Designing a minibinder against a Paenibacillus HNH endonuclease

The target is an HNH endonuclease from Paenibacillus, or possibly one domain of it: MMFGFNPAPKPTSRRNKLTTKMRGRIKPEVYQGAMERSGGLCERCGKYGSHEYQTLQCAHLIRRWKIEGETTVNDVAMLCGPSVNTGTCHNWIDYTAEGKAWAEEYRQQLYEKAKE

The starting design is a 69-residue helical minibinder: NQRQEDEDRLATAKIFADFLIRKIGDGPVGQSLRSMFDSIVREISSPRRAAMALQRLADSAAAYLRANQ

A model of the two together, with the target as the first chain:
């Protein structure tokens, strides 16, 4: 039925050896990989950043403490921002149930693609 | 640590600005933005101030690309 069956690594609840800040760090090479994948566009809506106060941001697709180890290119997406402004995709994934579900599914797709 | 965060912010600001300027290309607008990029990197020694200036430059580049999409 299905190609590539290894889902994204499960979020873990075990006691954290790294701080949330350390696990949430987006290293420049991760940022570079996300930019290359996105082509400089929001990975959800396809626009070059957003107008005025809404820039393109590298956003975590799941809560940072749930990432085992360090943030990888498959844990993030380039999205129009900022997260505090309604109408941006970053705000949508942070503050809506629909957006959070989309982000989790997109992360799974990224990990599945990485296996091809 | 705060120094690592400032260095990361500068590195990502460079990546973002450079990517958009390259996408604009080598016409007069792109050349002007590239010159401003080079000035910021050469002349602003504070990583925090340089990153902020590069972010503003990237916002200008993005606005140009949106207007010409």
């Amino acid at each position: 039925m299905m190609f590539g069956f290894n889902p994204a690594p499960k979020p873990t609840s075990r006691r954290n050896k790294l701080t949330t800040k350390m696990r949430g760090r987006i290293k420049p090479e991760v940022y570079q990989g996300a930019m290359e994948r996105s082509g400089g566009l929001c990975e959800r809506c396809g626009k070059y950043g957003s107008h005025e106060y809404q820039t393109l941001q590298c956003a975590h697709l799941i809560r940072r403490w749930k990432i085992e180890g360090e943030t990888t290119v498959n844990d993030v997406a380039m999205l129009c921002g900022p997260s505090v402004n309604t109408g941006t995709c970053h705000n949508w994934i942070d503050y809506t149930a629909e957006g959070k579900a989309w982000a989790e599914e997109y992360r799974q797709q990224l990990y599945e693609k990485a296996k091809e | 640590n705060q120094r690592q965060e400032d260095e990361d912010r500068l590195a990502t600001a460079k990546i973002f600005a450079d990517f958009l300027i390259r996408k604009i290309g080598d016409g007069p607008v792109g050349q002007s933005l590239r010159s401003m990029f080079d000035s910021i990197v050469r002349e602003i020694s504070s990583p925090r101030r340089a990153a902020m200036a590069l972010q503003r430059l990237a916002d200008s580049a993005a606005a140009y690309l949106r207007a010409n999409q």

The site on the target has a largely nonpolar middle, formed by Pro28, Tyr31, Met35 and Leu56. It also includes the positively charged Lys21 and Arg25, and loops carrying Gly39, Gly40, Tyr48 and His51. The binder meets it mainly through helix 1, with help from the end of helix 3.

Every structure and every effect on binding described here is a computational prediction, not a measurement. Each round makes replacements in the best design so far, called the working design, and is judged against it.

In round one, the F16I/L65S variant is predicted to interact much more weakly with the target. In the starting design, binder Phe16 rests against target Tyr31, Met35 and Leu56, while Leu65 on helix 3 touches target Tyr48. The variant cannot be placed reliably, so its contacts are unknown. Both replacements remove nonpolar bulk, a plausible cause, but their effects cannot be separated. Neither is kept.

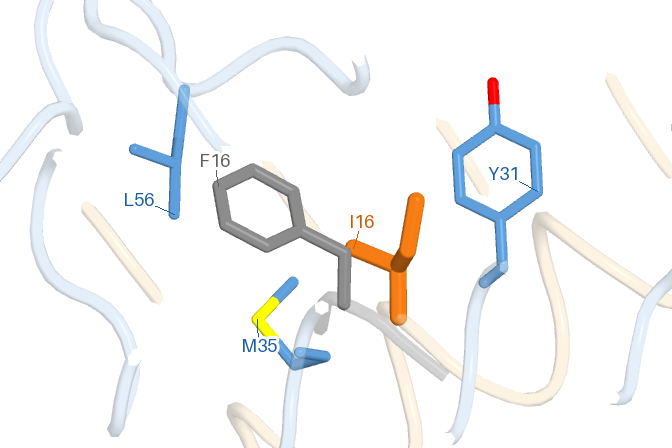
The F16I replacement, with the old side chain in gray, the new one in orange, and target Tyr31, Met35 and Leu56 in blue. In every panel, a dashed line is a polar contact in that particular model; the text counts only contacts that most of the models share.

Engineered into the working design in round two, D8V/A11I greatly loosens predicted binding. On helix 1, Asp8 normally forms a salt bridge with target Arg25, and Ala11 sits against target Pro28. No dependable arrangement emerges for the variant. Valine cannot pair with a positive charge, and isoleucine may crowd the proline, so either could be responsible. The starting design stays.

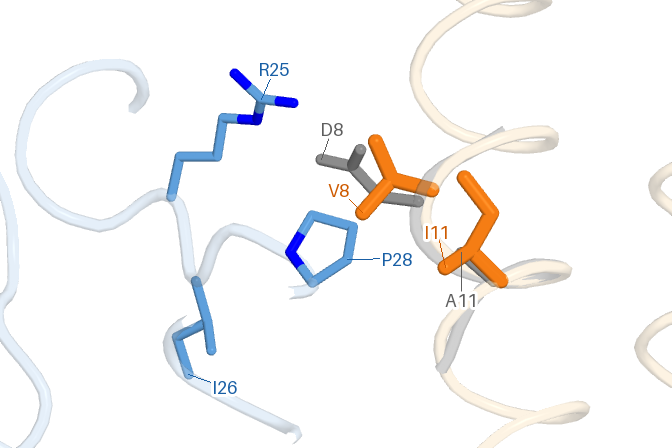
D8V/A11I overlaid on the earlier design's pose, with target Arg25, Ile26 and Pro28.

In the I15E/F16Y variant of round three, modelled recognition of the target is far poorer than in the working design. Binder Ile15 lies against target Pro28, Tyr31 and Gln32, next to the patch covered by binder Phe16. The variant's placement is uncertain. Burying a glutamate here would probably be costly, and the added tyrosine hydroxyl cannot be judged separately. Both are dropped.

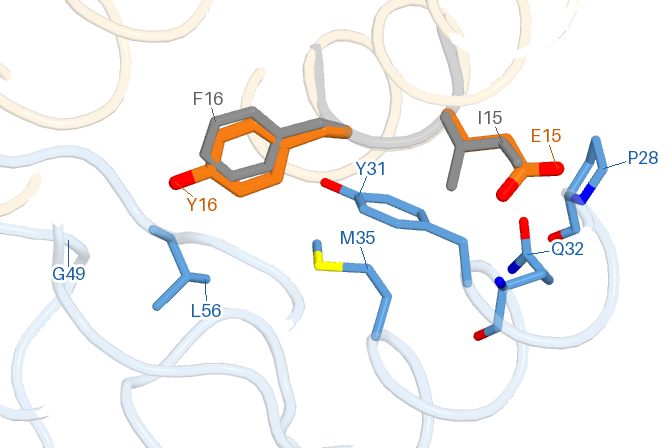
I15E/F16Y overlaid on the earlier design's pose, with target Pro28, Tyr31, Gln32, Met35 and Leu56.

Round four concerns D38E/D59E, and predicted binding improves greatly. Position 38, on helix 2, has no lasting contact with the target before or after. On helix 3, Asp59 only grazes target Thr55, whereas Glu59 settles against it, and binder Gln55 gains a hydrogen bond to the same threonine. Glutamate keeps the charge and adds reach, which may help, though these modest changes do not fully explain so large a gain. Both replacements enter the working design, and neither can take the credit alone.

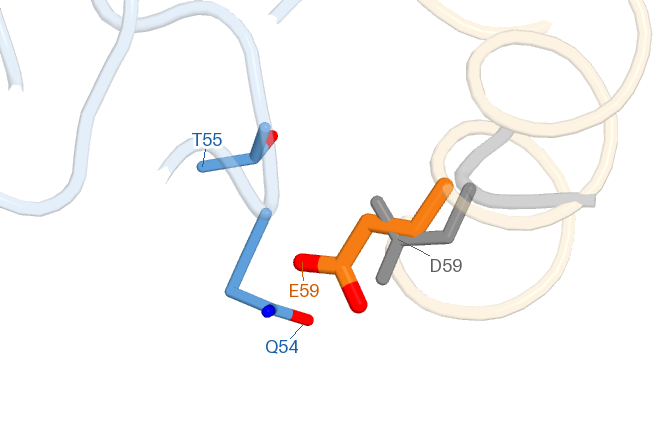
D59E beside target Gln54 and Thr55.

If T12Y/A58S goes ahead in round five, the working design is expected to be outperformed. Thr12 on helix 1 touches only target Tyr31. Tyr12 keeps that contact, leans on target Ile26 and hydrogen bonds to its backbone. Position 58, on helix 3, makes no sustained contact as either residue. Elsewhere, binder Phe16 leaves target Tyr31, binder Lys23 leaves target Tyr48, and the hydrogen bond to target Thr55 disappears. The long, hydroxyl-tipped ring is the likelier source of the gain, although it is not tested alone. Both replacements are carried forward.

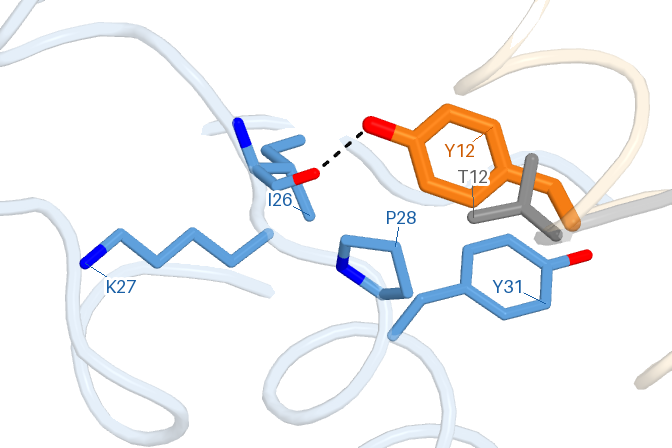
T12Y with target Ile26, Lys27, Pro28 and Tyr31.

Taken on its own in round six, D8F appears to strongly disfavor binding in the model. Binder Phe8 lies against target Arg25 and Pro28, but the salt bridge made by Asp8 is gone, and binder Tyr12 no longer leans on target Ile26. Binder Glu5 picks up a salt bridge to that arginine and binder Lys23 returns to target Tyr48, without making up the loss. Negative charge at position 8 seems to be worth more than added surface, and Asp8 stays.

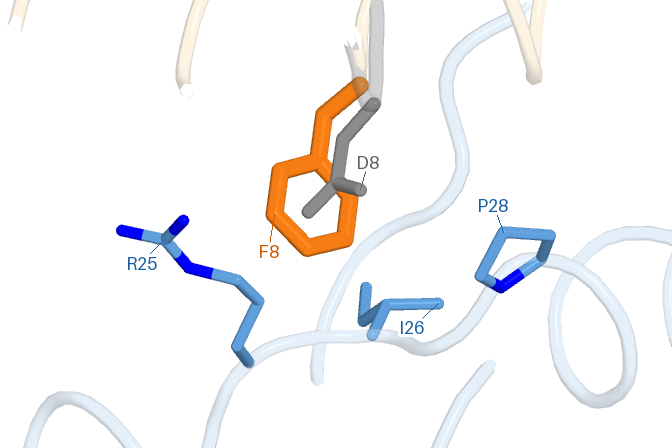
D8F with target Arg25, Ile26 and Pro28.

In round seven, the A11E/I15K variant has a greatly weakened computed interaction. In the working design, binder Ala11 and Ile15 both cover target Pro28, and the isoleucine also reaches target Tyr31, Gln32 and Met35. The variant finds no convincing position. Charged side chains pay a price for shedding water, so they probably suit this nonpolar stretch poorly. The pair is discarded.

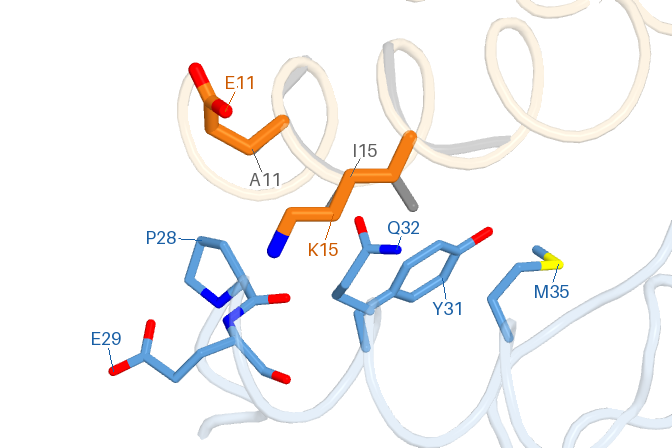
A11E/I15K overlaid on the earlier design's pose, with target Pro28, Glu29, Tyr31, Gln32 and Met35.

Built into the working design in round eight, Y12F/F19Q sharply loosens predicted binding. Binder Phe12 touches target Ile26, Pro28 and Tyr31, but has no hydroxyl for the backbone hydrogen bond. Further along helix 1, Gln19 keeps the contacts of Phe19 with target Met35 and Gly39 but loses Gly40, and binder Ile15 slips off target Pro28. Glycines leave backbone exposed, which a flat ring can cover well, so either the lost ring or the lost hydroxyl could matter. Neither replacement is retained.

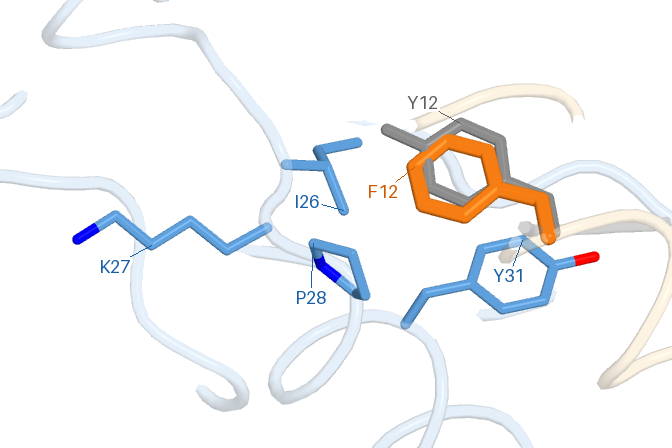
Y12F with target Ile26, Lys27, Pro28 and Tyr31.

With D8E/Y12Q in round nine, predicted recognition is much poorer than in the working design. Binder Glu8 preserves the salt bridge to target Arg25 and also rests against it. Binder Gln12 retains target Tyr31 but loses both the packing and the hydrogen bond at target Ile26. Binder Ala11 parts from target Pro28, while binder Phe16 and Lys23 regain target Tyr31 and Tyr48, respectively. Since the charge pair survives, suspicion falls on position 12, though this round cannot prove it. The working design is unchanged.

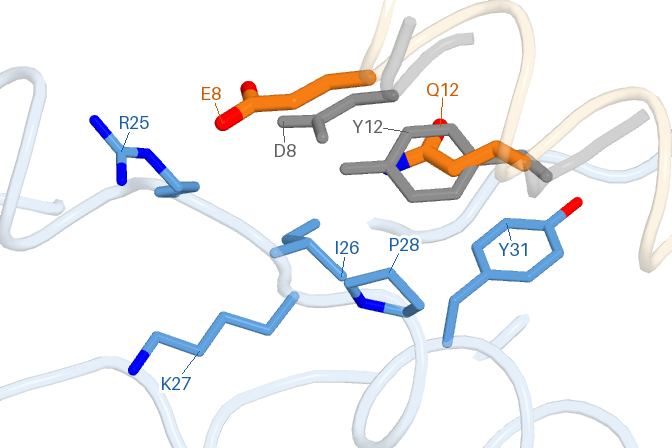
D8E/Y12Q with target Arg25, Ile26, Lys27, Pro28 and Tyr31.

Round ten concerns Q4D/A11W, and computed binding worsens greatly. Near the start of helix 1, Gln4 lies along target Arg25, while Ala11 meets target Pro28. The variant's contacts cannot be read with confidence. Aspartate near an arginine looks reasonable, whereas tryptophan may be too large for the space an alanine fills, but that is only an inference. Both are set aside.

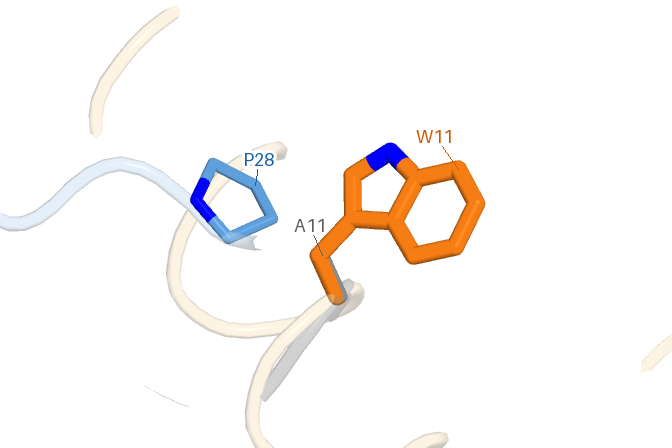
A11W overlaid on the earlier design's pose, beside target Pro28.

If Y12Q goes ahead alone in round eleven, the working design is predicted to remain by far the better binder. Binder Gln12 again touches target Tyr31 and gives up target Ile26 entirely. New packing of binder Glu5 on target Lys21, and of binder Gln69 on target Tyr48, does not compensate. This replacement is therefore enough for a loss like that of round nine. Glutamine can form hydrogen bonds, but apparently lacks the reach and rigid surface needed here. Tyr12 stays.

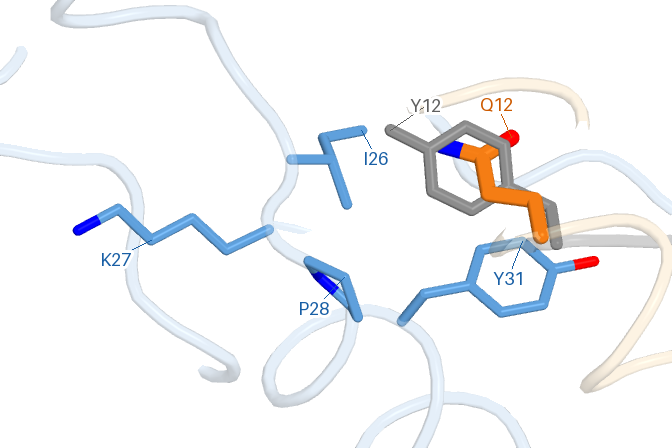
Y12Q with target Ile26, Lys27, Pro28 and Tyr31.

Taken as a pair in round twelve, L54F/A62Y appears to disfavor binding in the model. Neither of these helix 3 positions has a persistent target contact beforehand. Binder Phe54 still has none, while binder Tyr62 meets target Tyr48, Gln54 and Thr55 and hydrogen bonds to the Tyr48 backbone. The added contacts do not explain the decline, a reminder that a larger interface need not be a better one. The pair is not kept.

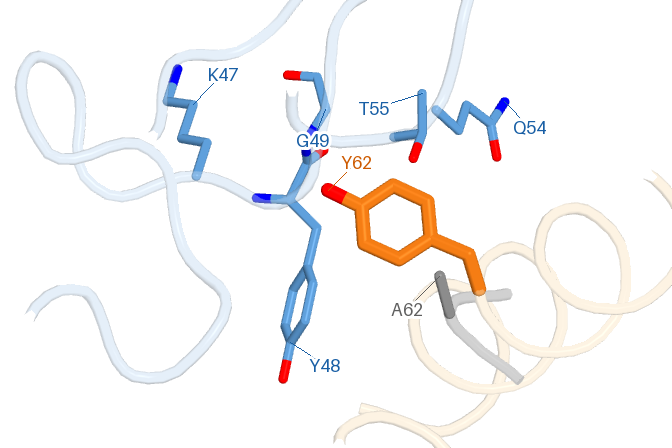
A62Y with target Lys47, Tyr48, Gly49, Gln54 and Thr55.

In the N1E/I15M variant of round thirteen, the modelled interaction is much weakened. At the binder's tip, Asn1 only brushes target Lys21, and Glu1 holds no regular contact. Binder Met15 keeps target Pro28, Tyr31 and Gln32 but loses Met35. Binder Lys23 also loses its hydrogen bond to target Gly39, and binder Arg66 leaves target Tyr48, although binder Glu59 gains target Gln54. Branched isoleucine may seat the helix better than flexible methionine, but an effect of N1E cannot be excluded. Both are dropped.

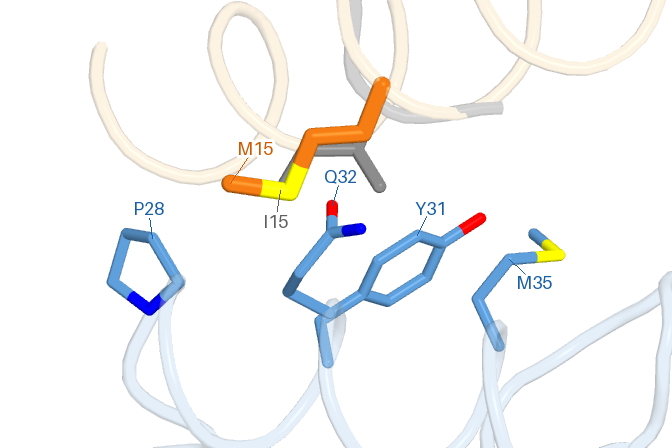
I15M with target Pro28, Tyr31, Gln32 and Met35.

Introduced into the working design in round fourteen, Q4T loosens predicted binding. Binder Gln4 rests on target Arg25, whereas Thr4 maintains no contact with the target, presumably because it is too short. Binder Lys23 regains its packing on target Tyr48 without offsetting this. Gln4 is retained.

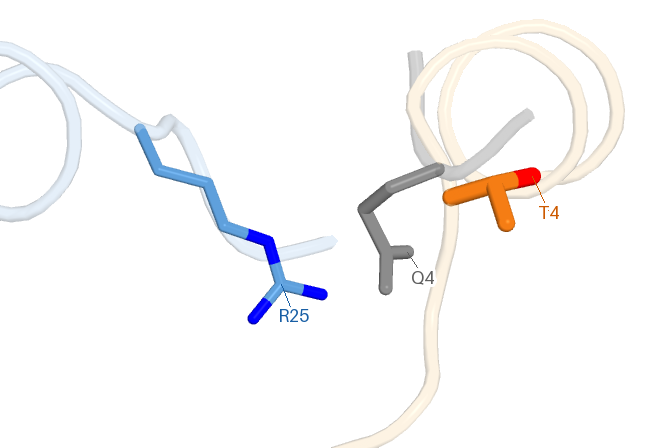
Q4T beside target Arg25.

In the F16R variant of round fifteen, predicted recognition is improved over the working design. Binder Phe16 touches target Met35 and Leu56. Arg16 gives up the leucine, keeps the methionine, and hydrogen bonds to the backbones of target Tyr48 and Gln54. Binder Lys23 now packs against target Tyr48 and hydrogen bonds to it, while binder Arg66 loses its packing there. Arginine probably fits because its nonpolar stem covers the methionine while its tip reaches backbone carbonyls in the loop. F16R joins the working design.

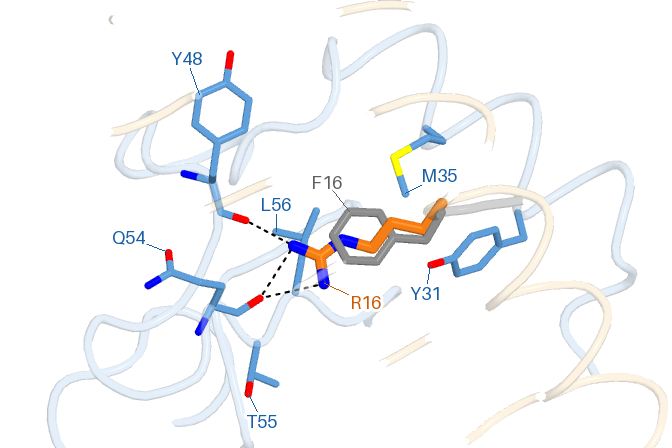
F16R with target Tyr31, Met35, Tyr48, Gln54, Thr55 and Leu56.

Round sixteen concerns D8V/R66Y, and predicted binding worsens greatly. Binder Val8 loses the salt bridge to target Arg25 and offers nothing in its place. On helix 3, Arg66 hydrogen bonds to target His51, whereas Tyr66 only skims that histidine and target Tyr48. Binder Gln4 and Ile15 also lose target Arg25 and Met35, respectively, and binder Lys23 loses its hydrogen bond to target Tyr48. The result agrees with the other removals of charge at position 8, but R66Y may contribute too. Neither is kept.

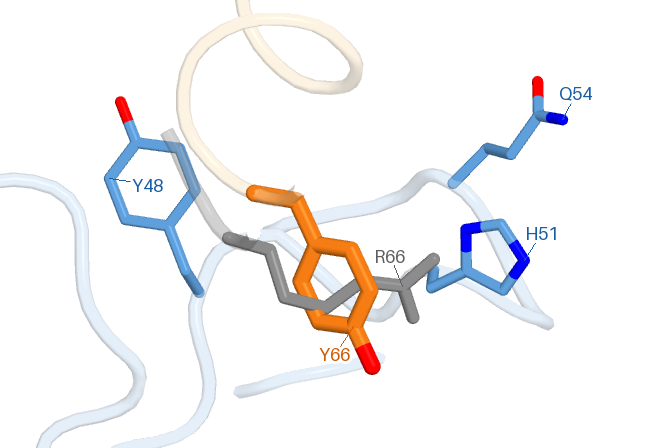
R66Y with target Tyr48, His51 and Gln54.

The best design overall comes from round fifteen and carries T12Y/F16R/D38E/A58S/D59E. It is predicted to bind far better than the starting design, with a confidently modelled interface. Its sequence is: NQRQEDEDRLAYAKIRADFLIRKIGDGPVGQSLRSMFESIVREISSPRRAAMALQRLSESAAAYLRANQ

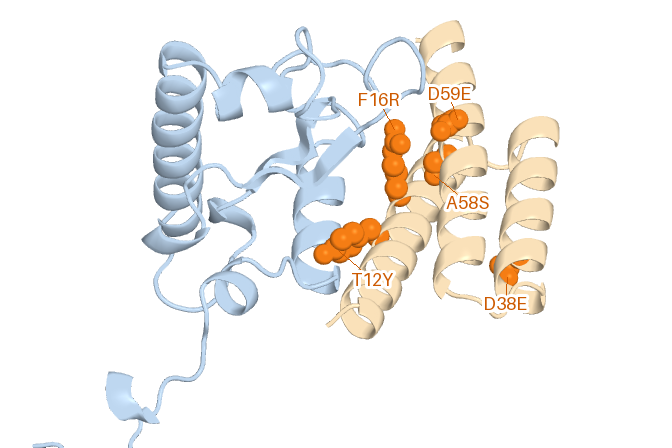
The whole final complex, with the target in pale blue, the binder in pale orange, and side chains that differ from the start as orange spheres.

The predictions favor a binder whose helix 1 follows the changing chemistry of the site. Near its start, a long Gln4 and an acidic Asp8 engage target Arg25, while Glu5 pairs with target Lys21. In the middle, a small Ala11 and a branched, nonpolar Ile15 cover the patch around target Pro28, and binder Tyr12 supplies both a ring and a hydrogen bond to the backbone of target Ile26. At position 16, arginine is preferred to phenylalanine, apparently because it joins packing on target Met35 to hydrogen bonds with the loop backbone. Further on, aromatic Phe19 covers target Met35, Glu36, Gly39 and Gly40, and binder Lys23 hydrogen bonds to target Gly39 and Tyr48.

Helix 3 gives support, with Glu59, Ala62, Leu65 and Arg66 meeting target Tyr53, Gln54, Tyr48 and His51, respectively, in the final model. Glutamates at binder positions 38 and 59 are favored as a pair. The clearest things to avoid are trading the acid at position 8 for a hydrophobic ring, replacing Tyr12 with glutamine, and shortening Gln4 to threonine. The predictions also lean against bulk or charge at position 11, departures from isoleucine at 15, and loss of the ring at 19, though that evidence comes only from paired replacements.